Antibody variants against a DUF465 domain-containing protein

Our target was a DUF465 domain-containing protein from the Terrabacteria group, or possibly one domain of it. The site was almost entirely helical and offered a mixture of acidic, basic and hydrophobic side chains.

Target sequence: MDDSERLARFEAVLAALLAEQESVCATLEGLRAQGKTRTATYQQLTARKLALKSMLGAFEEQGLL

The binder was an antibody Fv, numbered here sequentially along each chain.

Starting design: VH: EVQLVESGGGLVQPGGSLRLSCAASGFTFRNYSMNWVRQAPGKGLEWVGQIRSKIAGGTTHYAESVKGRFTISRDDSKNSLYLQMNSLKTEDTAVYYCARDSSVHSASDYWGQGTTVTVSS VL: DIVMTQTPLSLSVTPGQPASISCKSSQSLQEFGYPLYLNWVLQKPGQSPQRLIYETSKRASGVPDRFSGSGSGTDFTLKISRVEAEDVGVYYCMQGLDLPTFGQGTKLEIK

Backbone model:
């Protein structure tokens, strides 16, 4: 695997994390609007959002985001 | 280093139009949602609107006070954010800031120096 | 919209004395038990706004440790343990849970 292909795979992982963050945030926003903030689904998604913030933070810290 | 530089402010009459630009550098602009925030003379900060990154759907969102009159756009190839202001009112007189929206910290983390818009007869 | 309400709107403080600013939000800013979405912004005279505190209690780079943030749910506080002349400016709380909204600002002056 050459450097160009390796870079493309890193960019794909980053793009996937950003897309998942948007999806999770949009779902959480919808659940808040419905008052469904005490559900297991809401709690699971907030935990996922926190994990995404940590992962994307590592990219931002390196100037890669 | 992250930099945001606004331009395009000036004096305009009520009912007029003006287009502001924000030049971004030092980060991957296409990955960030961007905000416009304004500050009327002697007043506090007021959020004007946001354009989300393409991955986040590229959608635009506006404060009720400007909805229908202001349009936010971006050109990721030029690392530029724009604010088209139409049907300007005297209450739109303010310093206009562009600000980067950090998805990591859920905050506006970097701000430009601002550009002044004066709407006066 | 999430409404942010600051008190007081103006403070006059003798150098070396503490200062405290309250911010209340119309909705909880907690997620997963943590107050992740409350930020403090400082605008010094003649300057653009700059981030001071994020995630309620975390200081931005270069912010002295005399600044501390605390709070949870809808109630938040910014404290300056010993006010210095360079701390003069307007302090805004801001929420990042949804589209940003700001408190009215608290003007800090030296007495």

All structures and effects on binding were computed by a prediction model, not measured. Each trial made one mutation in the best design so far, which we call the template.

1. Heavy Ser53Leu greatly improved predicted binding. The serine, in CDR-H2, had no steady contact with the target, whereas the leucine lay against target Leu18 and Glu22. Elsewhere, heavy His105 replaced heavy Tyr32 in hydrogen bonding to target Glu60, heavy Arg52 lost its salt bridge to target Glu22, and heavy Ile55 left target Leu18. The newly buried hydrophobic surface probably outweighed those losses. This variant became the template.

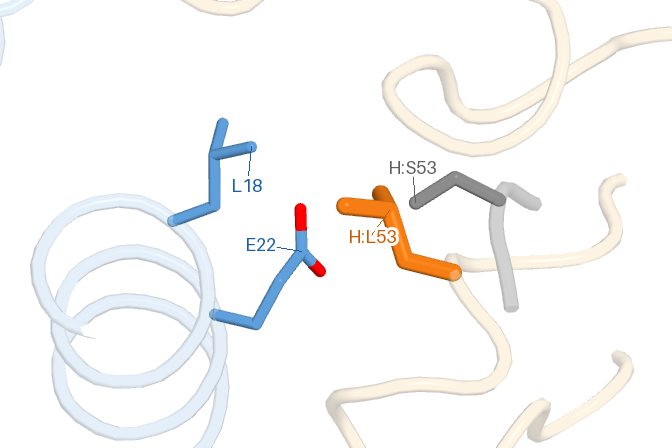
Heavy Ser53Leu with target Leu18 and Glu22, showing the old side chain in gray, the new one in orange and target residues in blue. These views use one predicted model apiece and draw its polar contacts as dashes; the text follows the consensus of the predictions, so the two can differ.

2. For heavy Asn31Ile, the computed verdict was unfavorable. In CDR-H1, the asparagine rested on target Leu18, and the isoleucine kept that contact while also reaching target Leu65. Salt bridges formed elsewhere too, so the contacts did not explain the decline. We kept the asparagine.

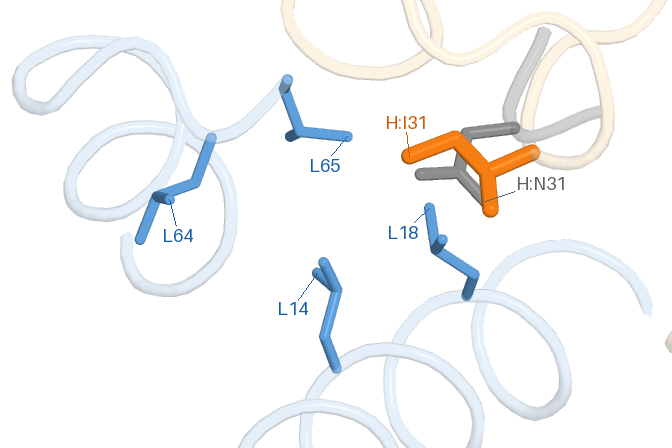
Heavy Asn31Ile with target Leu14, Leu18, Leu64 and Leu65.

3. The light Phe32Leu variant was predicted to bind more readily than the template. The CDR-L1 phenylalanine touched target Thr46 and Ala47, and the leucine reached Leu50 as well. Heavy Ile55 returned to target Leu18, and light Glu31 gained a salt bridge to target Lys49. A smaller hydrophobic side chain may have sat more comfortably against this helix than the ring did. The mutation was carried forward.

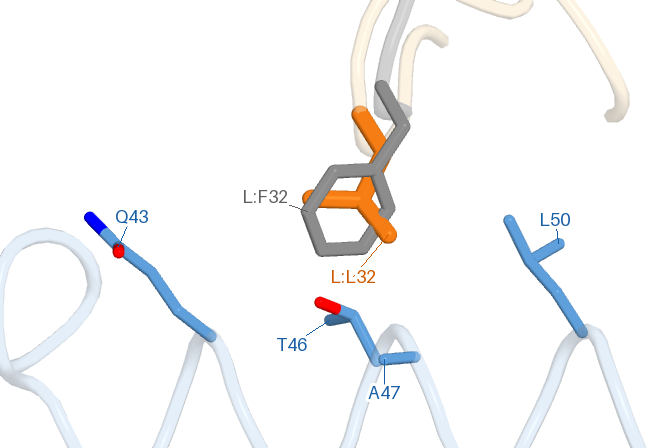
Light Phe32Leu with target Gln43, Thr46, Ala47 and Leu50.

4. Heavy Val104Tyr was probably indistinguishable from the template in modelled binding. The CDR-H3 valine lay against target Leu56 and Gly57, with its backbone hydrogen bonded to target Lys53. The tyrosine leaned on target Lys49 and Lys53 instead, while heavy Ser103 and His105 changed hydrogen bond partners. The loop seemed to exchange one set of contacts for an equivalent one, and the valine stayed.

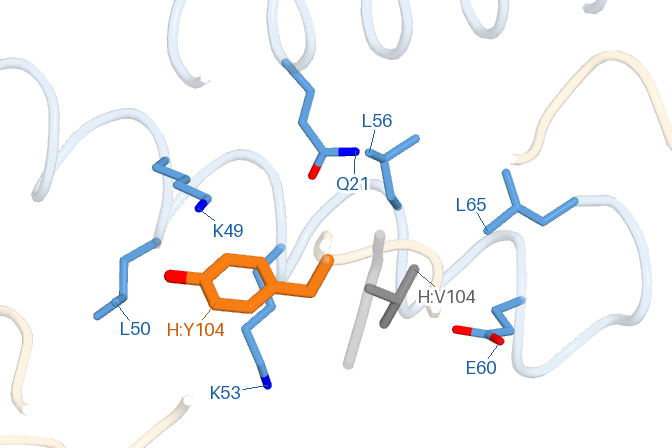
Heavy Val104Tyr with target residues including Lys49, Lys53, Leu56 and Glu60.

5. The predicted outcome for heavy Arg30Glu, compared with the template, was a loss. The CDR-H1 arginine formed a salt bridge with target Glu11, but the glutamate found no steady partner. Among other shifts, heavy Leu53 came away from target Leu18. Placing one negative charge near another may have disturbed the neighboring packing. The template was unchanged.

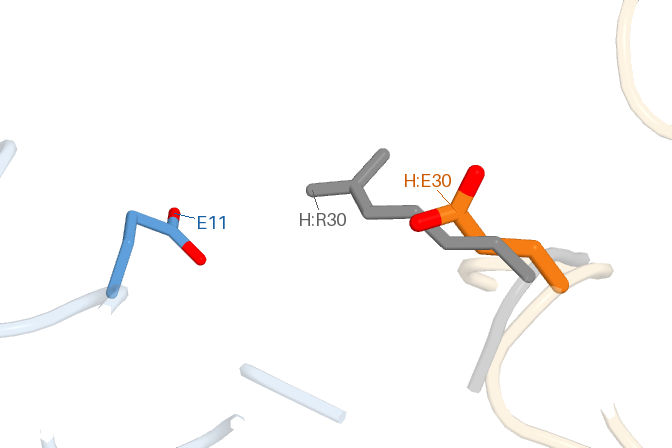
Heavy Arg30Glu with target Glu11.

6. Heavy Ser33Trp strengthened predicted binding. This CDR-H1 serine only grazed target Glu22. The tryptophan hydrogen bonded to that glutamate and covered both it and target Cys25. Heavy Arg52 and Leu53 also made new contacts with target Glu22, although heavy Ile55 again left target Leu18. The indole probably filled spare room while supplying a donor for the carboxylate. This became the new template.

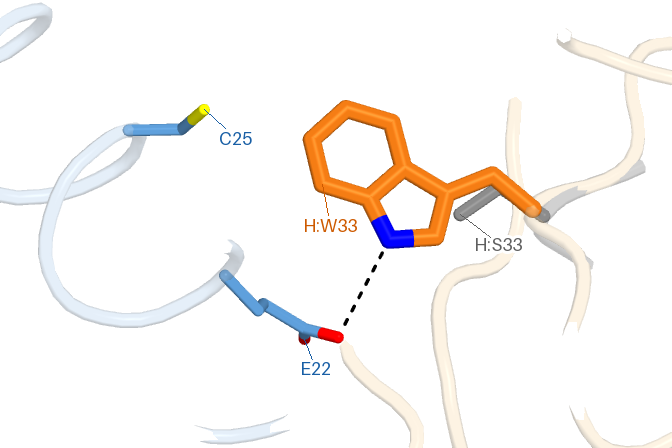
Heavy Ser33Trp with target Glu22 and Cys25.

7. For heavy Ser106Gly, the modelled verdict was neutral. The CDR-H3 serine hydrogen bonded to target Lys53, and the glycine made no lasting contact. That lysine instead gained a salt bridge with light Glu55 and packing from light Leu36, which may have compensated. We retained the serine.

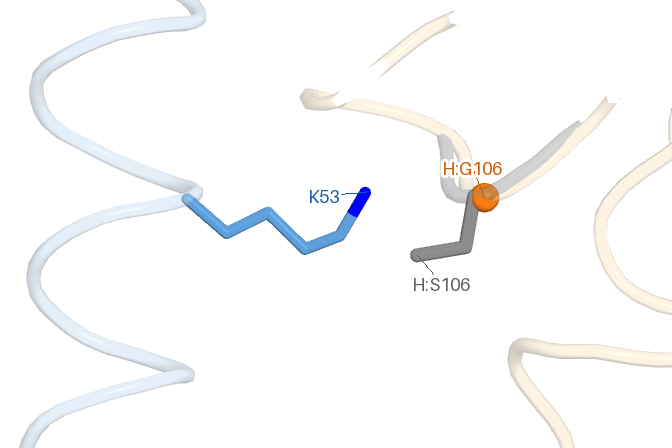
Heavy Ser106Gly with target Lys53.

8. The light Leu97Asp variant was expected to bind far less readily than the template. In CDR-L3, the leucine lay along target Arg32 and hydrogen bonded to it through the backbone. The aspartate made salt bridges to target Arg32 and Lys49, but light Glu31 lost its own bridge to that lysine, light Tyr37 stopped packing against it, and light Tyr34 left target Leu50. The added charge apparently competed with existing partners while sacrificing nonpolar contact. The leucine stayed.

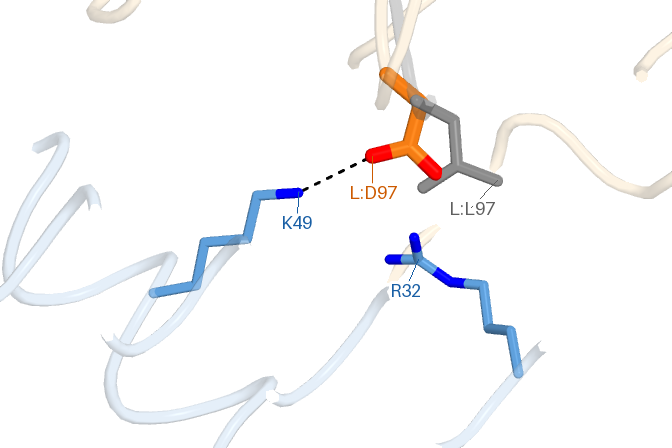
Light Leu97Asp with target Arg32 and Lys49.

9. Heavy Arg30Ser was, by prediction, probably no tighter or looser than the template. The salt bridge to target Glu11 disappeared, and nothing replaced it. This suggested that the bridge was worth little, and that the earlier glutamate had suffered from its negative charge. The mutation was not kept.

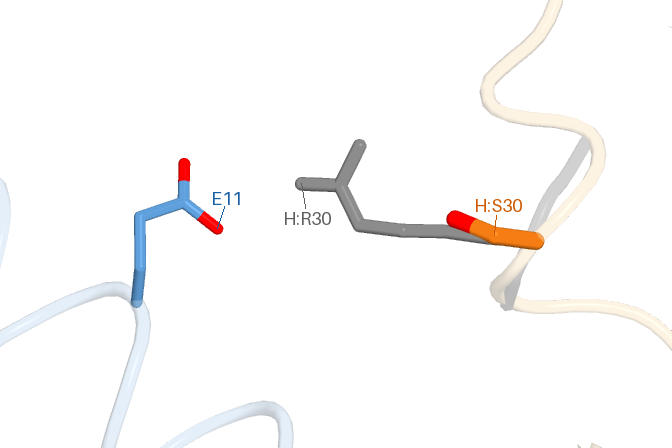
Heavy Arg30Ser with target Glu11.

10. Against the template, the computed outcome for heavy Val104Leu was a wash. The valine touched target Leu56, Gly57 and Glu60, while the leucine rested only on target Lys53, without the former backbone hydrogen bond. Heavy Ser103 took over the hydrogen bond to target Glu60 as heavy His105 turned to target Gln21. CDR-H3 again seemed able to accommodate a larger residue, and the template stood.

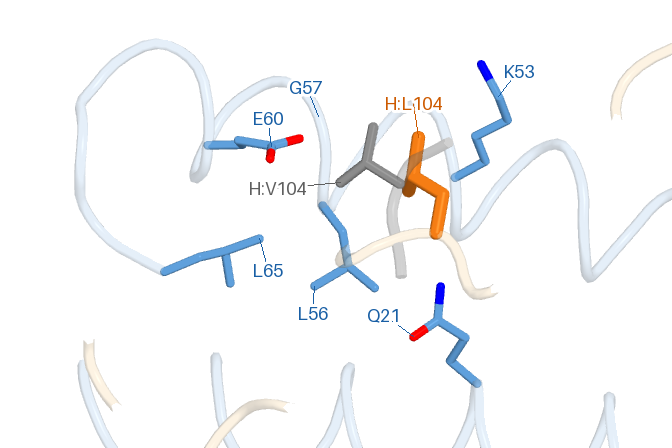
Heavy Val104Leu with target residues including Lys53, Leu56, Gly57 and Glu60.

11. Light Leu32Ile had no appreciable effect on predicted binding. In this template the leucine touched target Thr46 and Ala47, and so did the isoleucine. The patch appeared to accept an aliphatic side chain of this size with either branching pattern. We stayed with leucine.

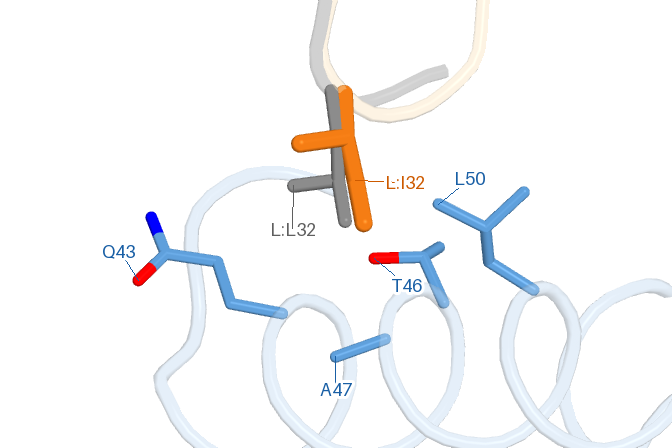
Light Leu32Ile with target Gln43, Thr46, Ala47 and Leu50.

12. For heavy Arg30Asn, the predicted verdict was neutral. The asparagine gave up the salt bridge to target Glu11 without finding another partner, and light Glu31 lost its bridge to target Lys49. As with serine, an uncharged polar residue was tolerated here. The arginine remained.

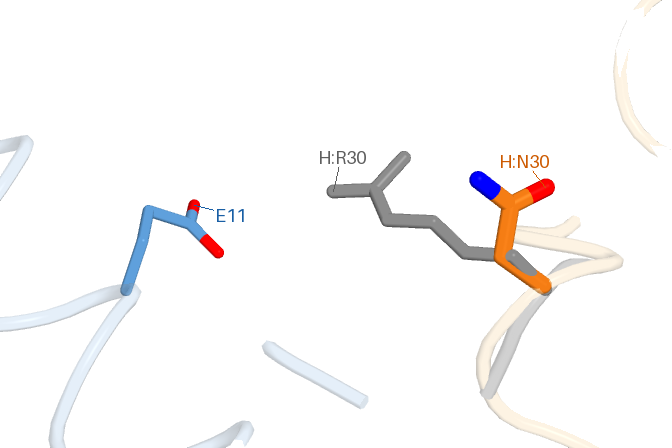
Heavy Arg30Asn with target Glu11.

13. The heavy Arg52Asn variant was modelled as binding much less readily than the template. The CDR-H2 arginine stretched across target Glu22 and formed a salt bridge with target Glu29. The asparagine still touched Glu22 and hydrogen bonded to it, but the bridge was gone, as was the hydrogen bond from heavy Trp33 to target Glu22. The length and charge of arginine probably both mattered on this acidic face, and we kept it.

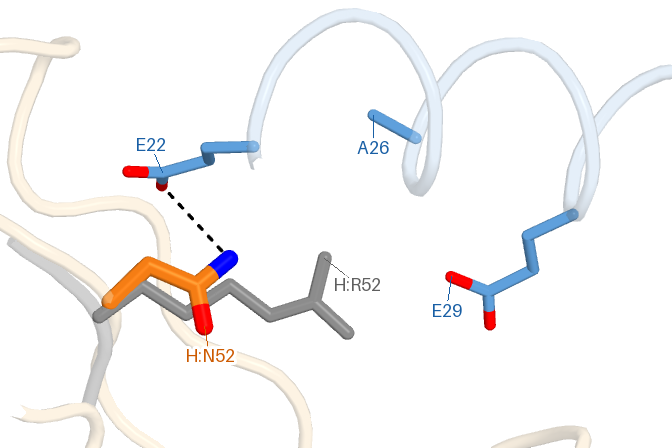
Heavy Arg52Asn with target Glu22, Ala26 and Glu29.

14. Heavy Thr28Ile was probably on a par with the template in computed binding. The CDR-H1 threonine just brushed target Leu65, and the isoleucine settled against it. That leucine sat in a loop at the end of the target chain, where extra packing may have been worth little. The threonine stayed.

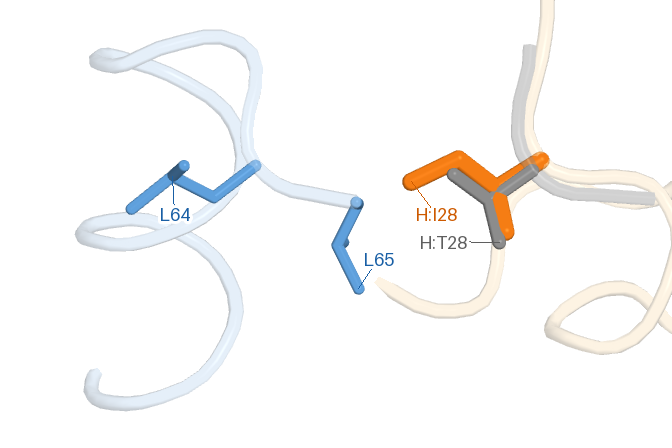
Heavy Thr28Ile with target Leu64 and Leu65.

15. The predicted outcome for light Tyr37Arg, relative to the template, was a large loss. The CDR-L1 tyrosine both supported target Lys49 and hydrogen bonded to it. The arginine instead placed a positive charge beside that lysine. Among the surrounding changes, light Glu31 came off target Thr46 and light Leu32 came off target Ala47. Repulsion and the missing ring probably unsettled the loop, and the mutation was set aside.

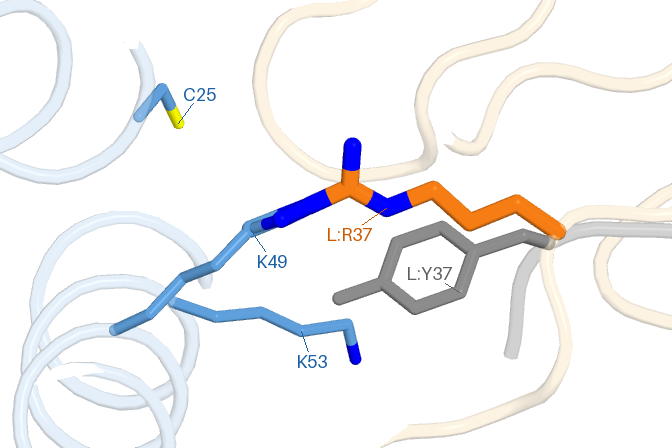
Light Tyr37Arg with target Cys25, Lys49 and Lys53.

The best design of the series was the one from trial 6, carrying heavy Ser53Leu, light Phe32Leu and heavy Ser33Trp. It ranked far above the start, and its interface was predicted with confidence.

Final design: VH: EVQLVESGGGLVQPGGSLRLSCAASGFTFRNYWMNWVRQAPGKGLEWVGQIRLKIAGGTTHYAESVKGRFTISRDDSKNSLYLQMNSLKTEDTAVYYCARDSSVHSASDYWGQGTTVTVSS VL: DIVMTQTPLSLSVTPGQPASISCKSSQSLQELGYPLYLNWVLQKPGQSPQRLIYETSKRASGVPDRFSGSGSGTDFTLKISRVEAEDVGVYYCMQGLDLPTFGQGTKLEIK

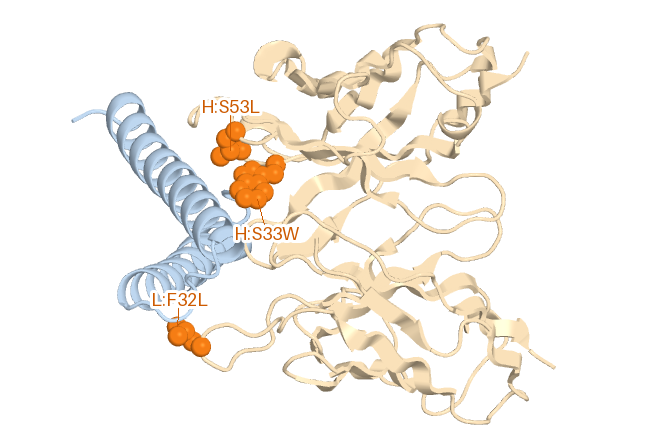
The final complex, with the target in pale blue, the binder in pale orange and the side chains that differ from the start as orange spheres.

So what did this target want? On the heavy chain, the predictions favored substantial hydrophobic side chains over target Leu18, Glu22 and Cys25: leucine at position 53 and tryptophan, with its hydrogen bond donor, at 33. They also favored a long, positive arginine at heavy 52, reaching target Glu29. On the light chain, they preferred leucine or isoleucine at 32, tyrosine at 37 against target Lys49, and leucine at 97 against target Arg32. Heavy positions 28, 104 and 106 tolerated the replacements tried, and heavy 30 accepted uncharged polar residues.

The predictions argued against putting like charges together, as with glutamate at heavy 30 or arginine at light 37, and against shortening heavy 52 to asparagine. They also disfavored isoleucine at heavy 31 despite its added packing, and aspartate at light 97, whose new salt bridges came at the expense of established contacts.